# Mutating an antibody Fv against a GntR repressor

The starting design was an antibody Fv set against helices of the probable D-xylose utilization operon transcriptional repressor (gntR) from Paenarthrobacter nicotinovorans. All structures and binding outcomes here were predicted by computer, not measured.

Target: MDATSKRLTRTTVASQVRDFIVMEIAQGRLPLGAPVREMEIAAQLGTSQTPVREAFRELAALGLLESRIHVGTRVRQLAEKDLVEAVPIRSALEGIAGRLAANNYHKHAEEVRGSFEAMKEVAEGGDRRVFAAASTTFHRSVVRAAENASLLRAWNALGIEVMTILAMASSDIPLDDAAESHRPIVDALEAGDPELAEHALTHHVAAYLPATAHSNGGVDAAVQAS

Starting design: VH: EVQLVESGGGLVQPGGSLKLSCAASGFTFSGYAMNWVRQAPGKGLEWVARIRSKANSYATYYADSVKDRFTISRDDSKNTAYLQMNNLKTEDTAVYYCARNPYKYLSHFDYWGQGTLVTVSS VL: QTVVTQEPSLTVSPGGTVTLTCGSSTGAVTDSYYPNWVQQKPGQAPRGLIGSTYNKHSGTPARFSGSLLGGKAALTLSGVQPEDEAEYYCLLYYGGAWVFGGGTKLTVL

Predicted complex (target, then binder):
């Protein structure tokens, strides 16, 4: 019997380790720049070092962890520059996702609607990190509705949870307004309108850029302000 | 210290009505969504109803099994949530708990009361 | 009608590892359903353990962890203790409403 086929749960364990670390970073329990040790994570999660090492490799490829020979592994020190670089890519991917999801929405409506309701509920708590996690969950539900595994993989590779935390930290938008700004996305998907959905997602994601990074000649600067 | 105390349970005949109360203390009640969860004798937990904060216009949600018969409400000035139960049936016999969702996550029924027993029998 | 499904019972030796699962009749369980885990010991009120898939309630022992596994939510107990013998409920969020699973009775032998 092939050891890798018998280790299906270990492949799943590596995904669990990855998701755990991403959430620890997003919630601030694992600070930016902090060292991350394989043995400590393995002990904390009750697993061997092999799936942890796999998760570390994946997170390093995603740009969330960095490793240096003889220094070790730590959470990368992410900054506004990382938003400026990532947001246009995220906007393009989510625009495509919206277009595809509009044709599949009926199969995913409960999930997308539910995650939108979750954002509105979390907004009343006033915790920006919790809201950023709920916002990321909503966007992921839309990307899942595109029914394109390659797109979902590419989107997940952007470290969306951490980037959303950075955007929320640099914004004073009231959380109830931030939640409500997602309604045009839901409305476009419910209408089954691929072009409207693509536009809604592209514009929404572009609003994560700082105002100084936007062109001054268009609507995008006004969207940033809200 | 966070505390939730249910009251108003008792014996009632089928078709009757009963109003439960959940008195809250130790936190800013007006900022939290409140839930009712029931447990029939020897059975599992069943979510019954939820009421959101004033900031969300006190929006309400109900399990299908109780829709149109039960009404959840709250009085923020009294730090109290209520469950008005009408047209009671024998299958409504249960311990009724109130539980809070924290601000932090849509995730924790972090504090529960000790429950109040409702018995519906003829 | 939405049904949340859990194993009716599981048995584990002290010090062992066990994983409880939580499935949805509507399809794969994702983070959009905000999986929660609640513990109830005999004669006691329930208490929250984990919410939003991974997030531990204050006071939840380190041996408990939450995850998504094979299209289901999962609660893993590593290094199980005798006091972990209890009934464990999963609940899932469906746009403002919650649905409980039937519960898993965990026996520690």

Binder residues are marked HC (heavy chain) or LC (light chain) and numbered sequentially along each chain. Unmarked residues are the target's.

HC R50 and HC R52 formed salt bridges with E121 and E117, respectively, while LC D31 paired with R140 and R144. Between these charged regions, HC L106 lay against A118, E121 and V122, and LC Y93 hydrogen-bonded to E121.

## HC N101V and LC S52D

HC N101 grazed E121, and LC S52 had no stable contact. Should the binder carry both mutations, the prediction ran, its affinity would fall sharply. No reliable pose emerged, which the sparse original contacts did not explain. The start remained the running best.

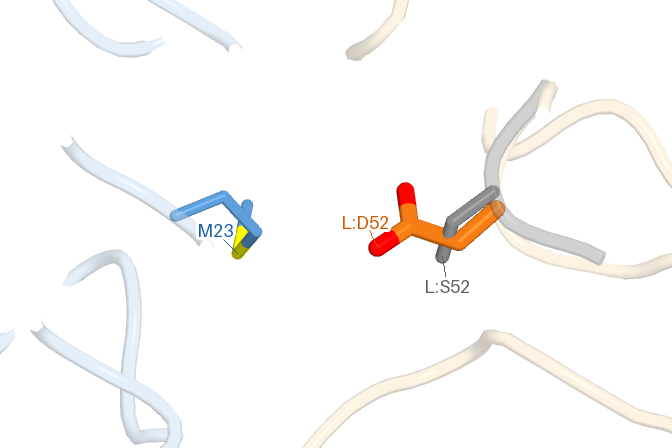
LC S52D near target M23 (blue), with the old side chain gray, the new one orange and the old binder overlaid on the new pose. The close-ups each come from a single predicted structure, whose polar contacts are dashed; the discussion ignores those that don't recur across predictions.

## HC R52H, HC Y103W and LC Y33K

HC R52 paired with E117, HC Y103 rested on E124 and G125, and LC Y33 met E111. In the screen, this mutant was predicted to bind far more weakly, and it was dropped. Its placement was uncertain; losing a salt bridge or disturbing aromatic packing could have contributed.

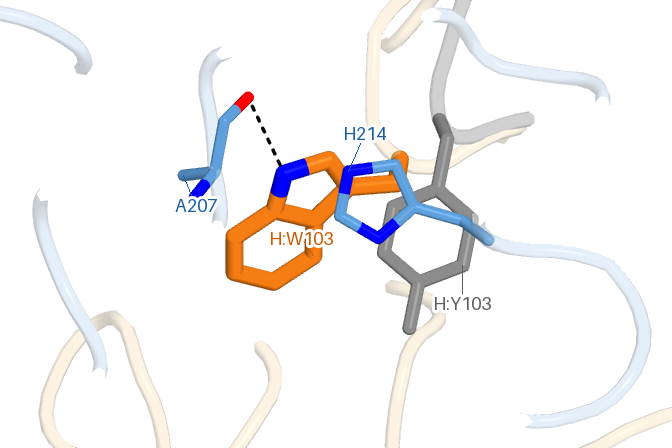
HC Y103W with target A207 and H214, the old binder overlaid on the new pose.

## HC A33Y, N101V, Y105D and L106F, with LC N55D

HC A33 and HC N101 brushed E121, HC Y105 contacted Q27 and V130, HC L106 covered the A118 patch, and LC N55 skimmed M23 and R29. The combination was worth a look: it slightly improved predicted binding and became the running best.

The pose shifted. HC F106 lay on A118 and V122, HC D105 lost the tyrosine's contacts, and HC R52 released E117. Phenylalanine may have suited the nonpolar patch, but no single mutation could be credited.

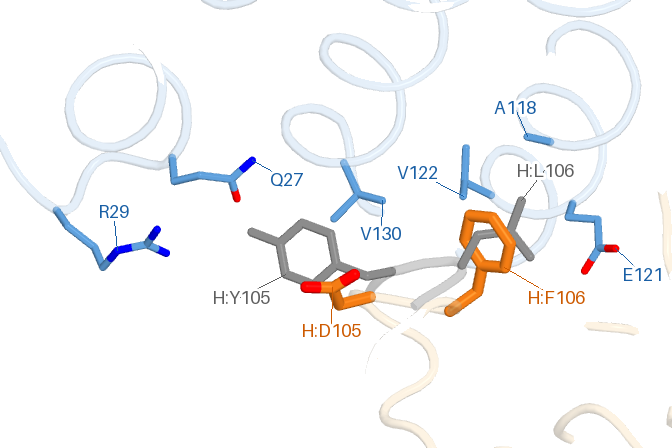
HC L106F and Y105D with target Q27, R29, A118, E121, V122 and V130.

## HC V101I, HC S107L and LC D55N

Neither heavy-chain residue had a stable contact, and LC D55 grazed M23. With these mutations, affinity was expected to hold steady, so the running best stayed. In a shifted pose, HC L107 brushed A118, E121 and V122, while HC R52 lost its bonds to E121, perhaps offsetting any gain.

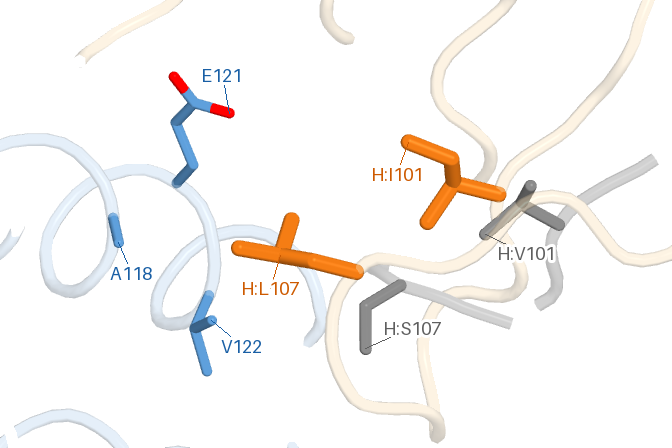
HC S107L and V101I with target A118, E121 and V122.

## HC R50Y and LC T26H

HC R50 formed a salt bridge with E121, and LC T26 lay against E110. The screen predicted much weaker binding, and the pair was discarded. No dependable pose was found. Tyrosine cannot replace arginine's charge, a plausible cause, though LC T26H may also have mattered.

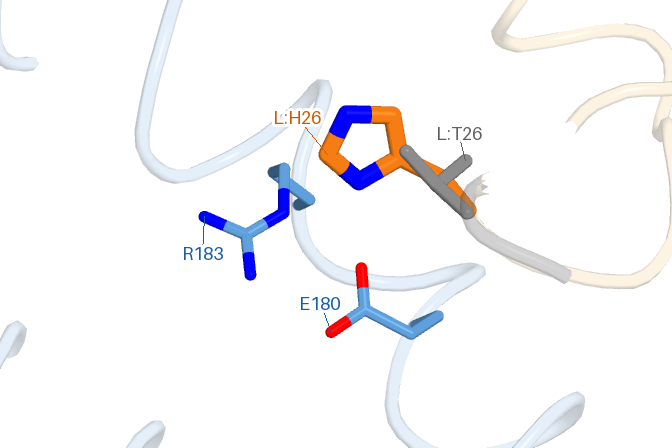
LC T26H with target E180 and R183, the old binder overlaid on the new pose.

## HC F106E and LC S32G

HC F106 covered A118 and V122, while LC S32 touched E111 and hydrogen-bonded to R144. A look at this pair showed severely impaired binding in the model, so it was set aside. It had no convincing pose. A carboxylate probably suited the nonpolar patch poorly, and glycine removed a bonding hydroxyl.

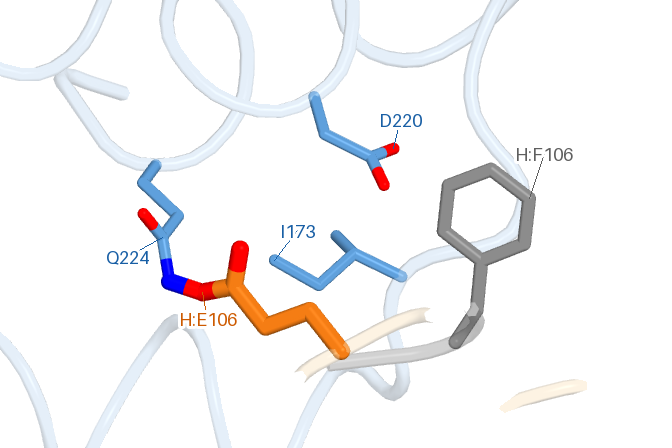
HC F106E with target I173, D220 and Q224, the old binder overlaid on the new pose.

## HC Y33A, HC V101I and LC D55N

HC Y33 skimmed E121, LC D55 skimmed M23, and HC V101 had no steady partner. Should the binder carry all three mutations, its predicted affinity would rise. This became the running best.

LC N55 lightly touched M23 and R29, and both LC T26 and LC Y33 gained hydrogen bonds to E110, although HC R52 lost its E121 salt bridge. Removing the bulky HC tyrosine may have let the Fv settle better.

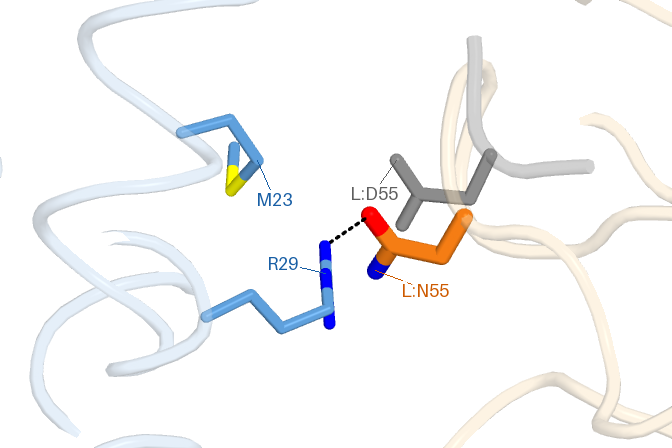
LC D55N with target M23 and R29.

## HC S107L and H108Y

Neither residue had a lasting contact. In the screen, the mutations were predicted to leave binding about unchanged, and they were not kept. HC L107 only grazed V122 and HC Y108 found no partner, apparently adding little despite new contacts elsewhere.

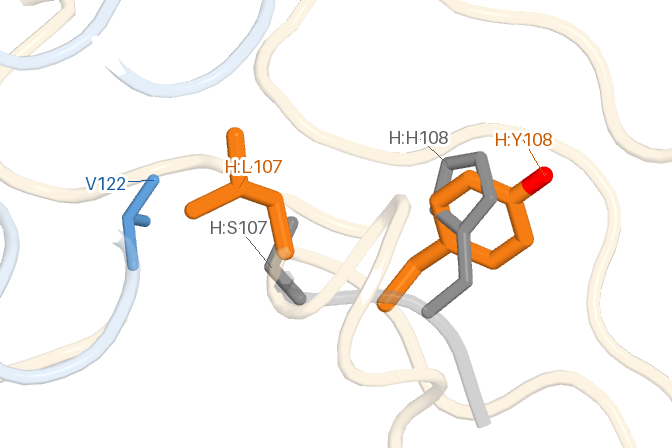
HC S107L and H108Y with target V122.

## LC K56R

LC K56 made no steady contact. On inspection, arginine hardly moved predicted binding, and the running best stood. It kept the charge and merely brushed F20 and Q44, probably too lightly to matter.

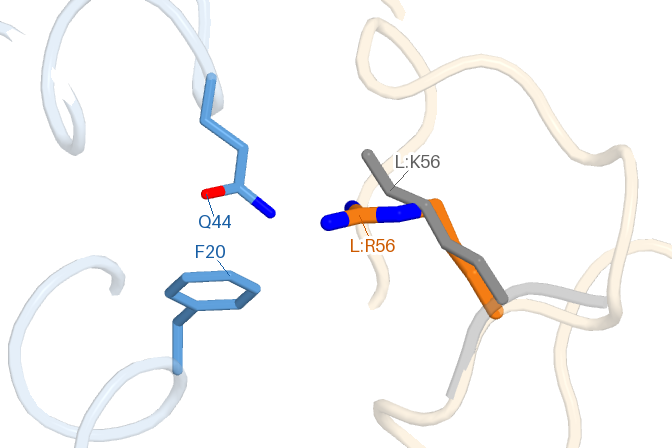
LC K56R with target F20 and Q44.

## HC G31N and K54T, with LC D31E and K56R

Of these, only LC D31 engaged the target, at T137, R140 and R144. With all four mutations, affinity was expected to rise slightly, and they were carried forward. LC E31 kept both salt bridges but lost the T137 hydrogen bond, and LC R56 grazed Q44. These contacts did not explain the gain.

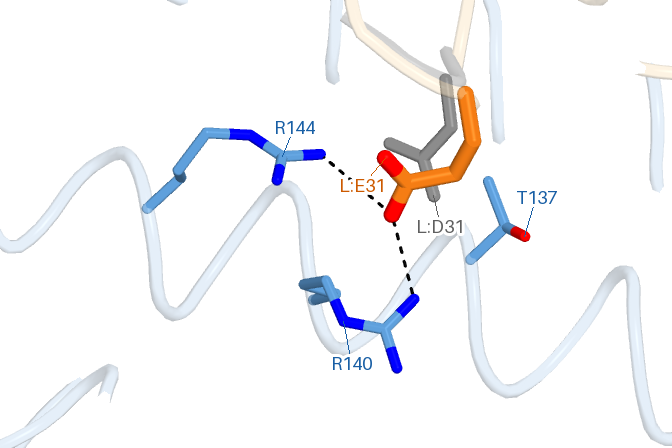
LC D31E with target T137, R140 and R144.

## HC A55K, A59D, P102R and S107F, with LC E31D

The heavy-chain residues lacked stable contacts, while LC E31 touched T137 and paired with R140 and R144. The screen predicted slightly stronger binding, making this mutant the running best.

HC F107 settled onto A118, E121 and V122 as HC F106 moved to A133. HC K55 brushed E124, and LC D31 regained its T137 hydrogen bond. Broader aromatic packing may have helped, though its contribution was not isolated.

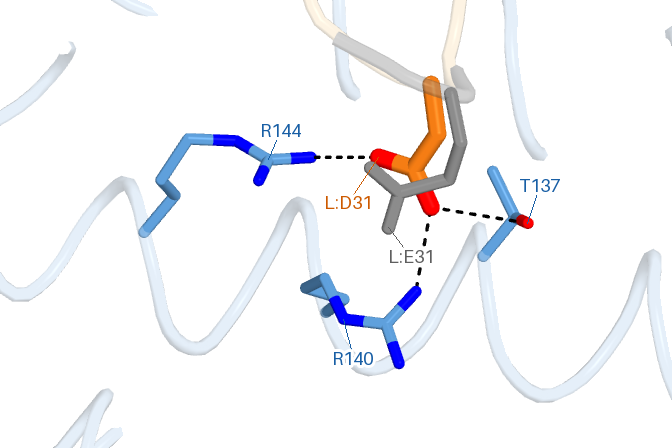
LC E31D with target T137, R140 and R144.

## LC Y93F

LC Y93 lay against A118 and E121, hydrogen-bonding to E121 and the backbone of A118. This mutation was worth a look because it impaired predicted binding by deleting just a hydroxyl. Tyrosine was retained.

The ring still met A118, but both hydrogen bonds vanished, and HC F107 lost its packing on A118 and E121. The hydroxyl likely helped organize this region.

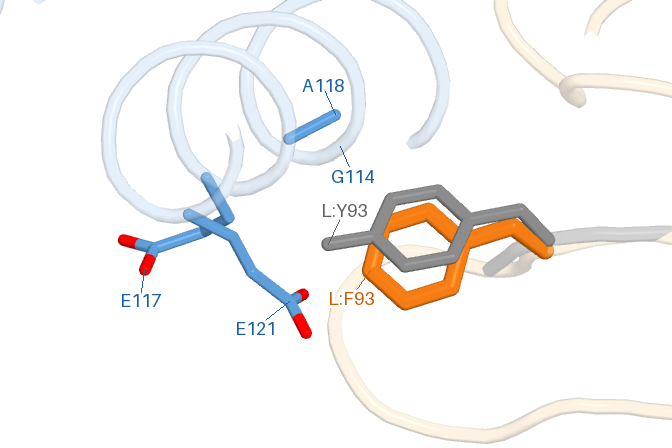
LC Y93F with target G114, E117, A118 and E121.

## LC D31E

LC D31 hydrogen-bonded to T137 and paired with R140 and R144. Should glutamate replace it, modelled affinity would hold steady, so aspartate stayed. The salt bridges survived without the hydrogen bond, suggesting that charge mattered more than side-chain length.

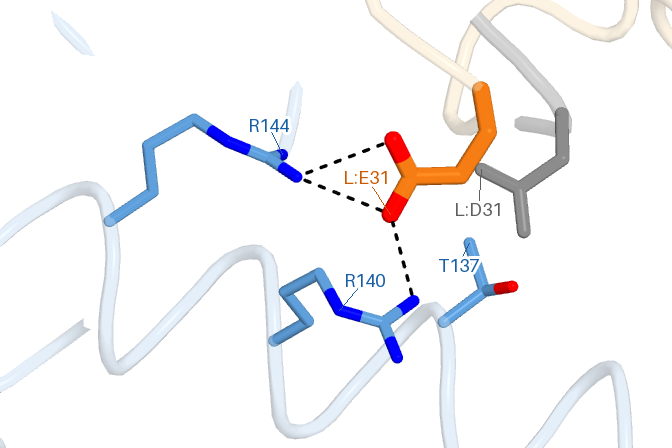
LC D31E with target T137, R140 and R144.

## HC F107L, LC D31E and LC S52N

HC F107 covered A118, E121 and V122, LC D31 held T137 and both arginines, and LC S52 had no steady partner. In the screen, binding was predicted to stay about level, and the running best was kept.

HC L107 reached only V122, LC E31 kept the salt bridges, and LC N52 remained unengaged. HC F106 moved onto V122 and A134, possibly compensating for the smaller leucine.

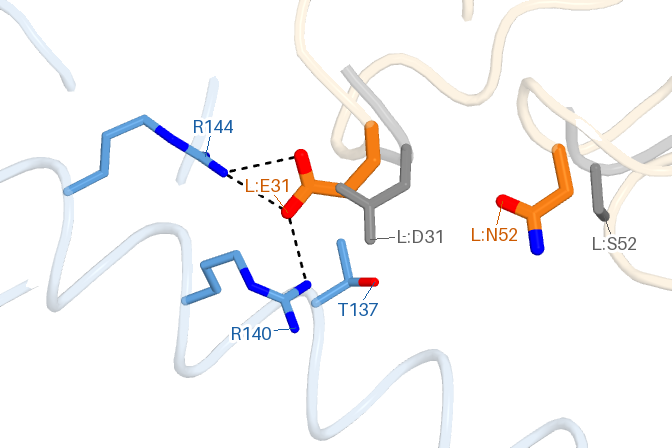
LC D31E and S52N with target T137, R140 and R144.

## The overall best design

The best design carried HC G31N, K54T, A55K, A59D, N101I, P102R, Y105D, L106F and S107F, plus LC K56R. It had a confidently modelled interface and was predicted to bind far better than the start.

Final design: VH: EVQLVESGGGLVQPGGSLKLSCAASGFTFSNYAMNWVRQAPGKGLEWVARIRSTKNSYDTYYADSVKDRFTISRDDSKNTAYLQMNNLKTEDTAVYYCARIRYKDFFHFDYWGQGTLVTVSS VL: QTVVTQEPSLTVSPGGTVTLTCGSSTGAVTDSYYPNWVQQKPGQAPRGLIGSTYNRHSGTPARFSGSLLGGKAALTLSGVQPEDEAEYYCLLYYGGAWVFGGGTKLTVL

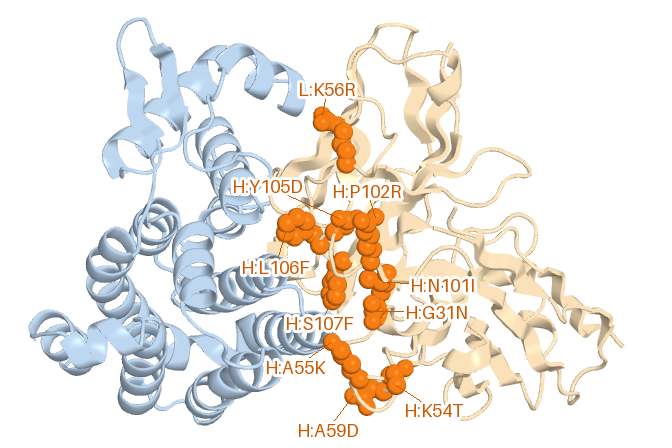
The final complex, with the target pale blue, the binder pale orange and side chains that differ from the start as orange spheres.

## What this target wants from a binder

At the center, the predictions favored tyrosine at LC 93, bonding to A118 and E121, and large nonpolar residues at HC 106 and 107, covering A118, V122 and A133. On one flank they favored an acid at LC 31 facing R140 and R144, with aspartate and glutamate about equal, and neighboring hydroxyl-bearing residues bonding to E110 and E111. On the other, the best design kept HC R50 and HC R52 against E121 and E124, supported by HC S53, N56 and Y103.

The predictions argued most directly against removing the LC Y93 hydroxyl. Replacing either of those heavy-chain arginines or placing an acid at HC 106 also looked risky, although each was tried only alongside other mutations.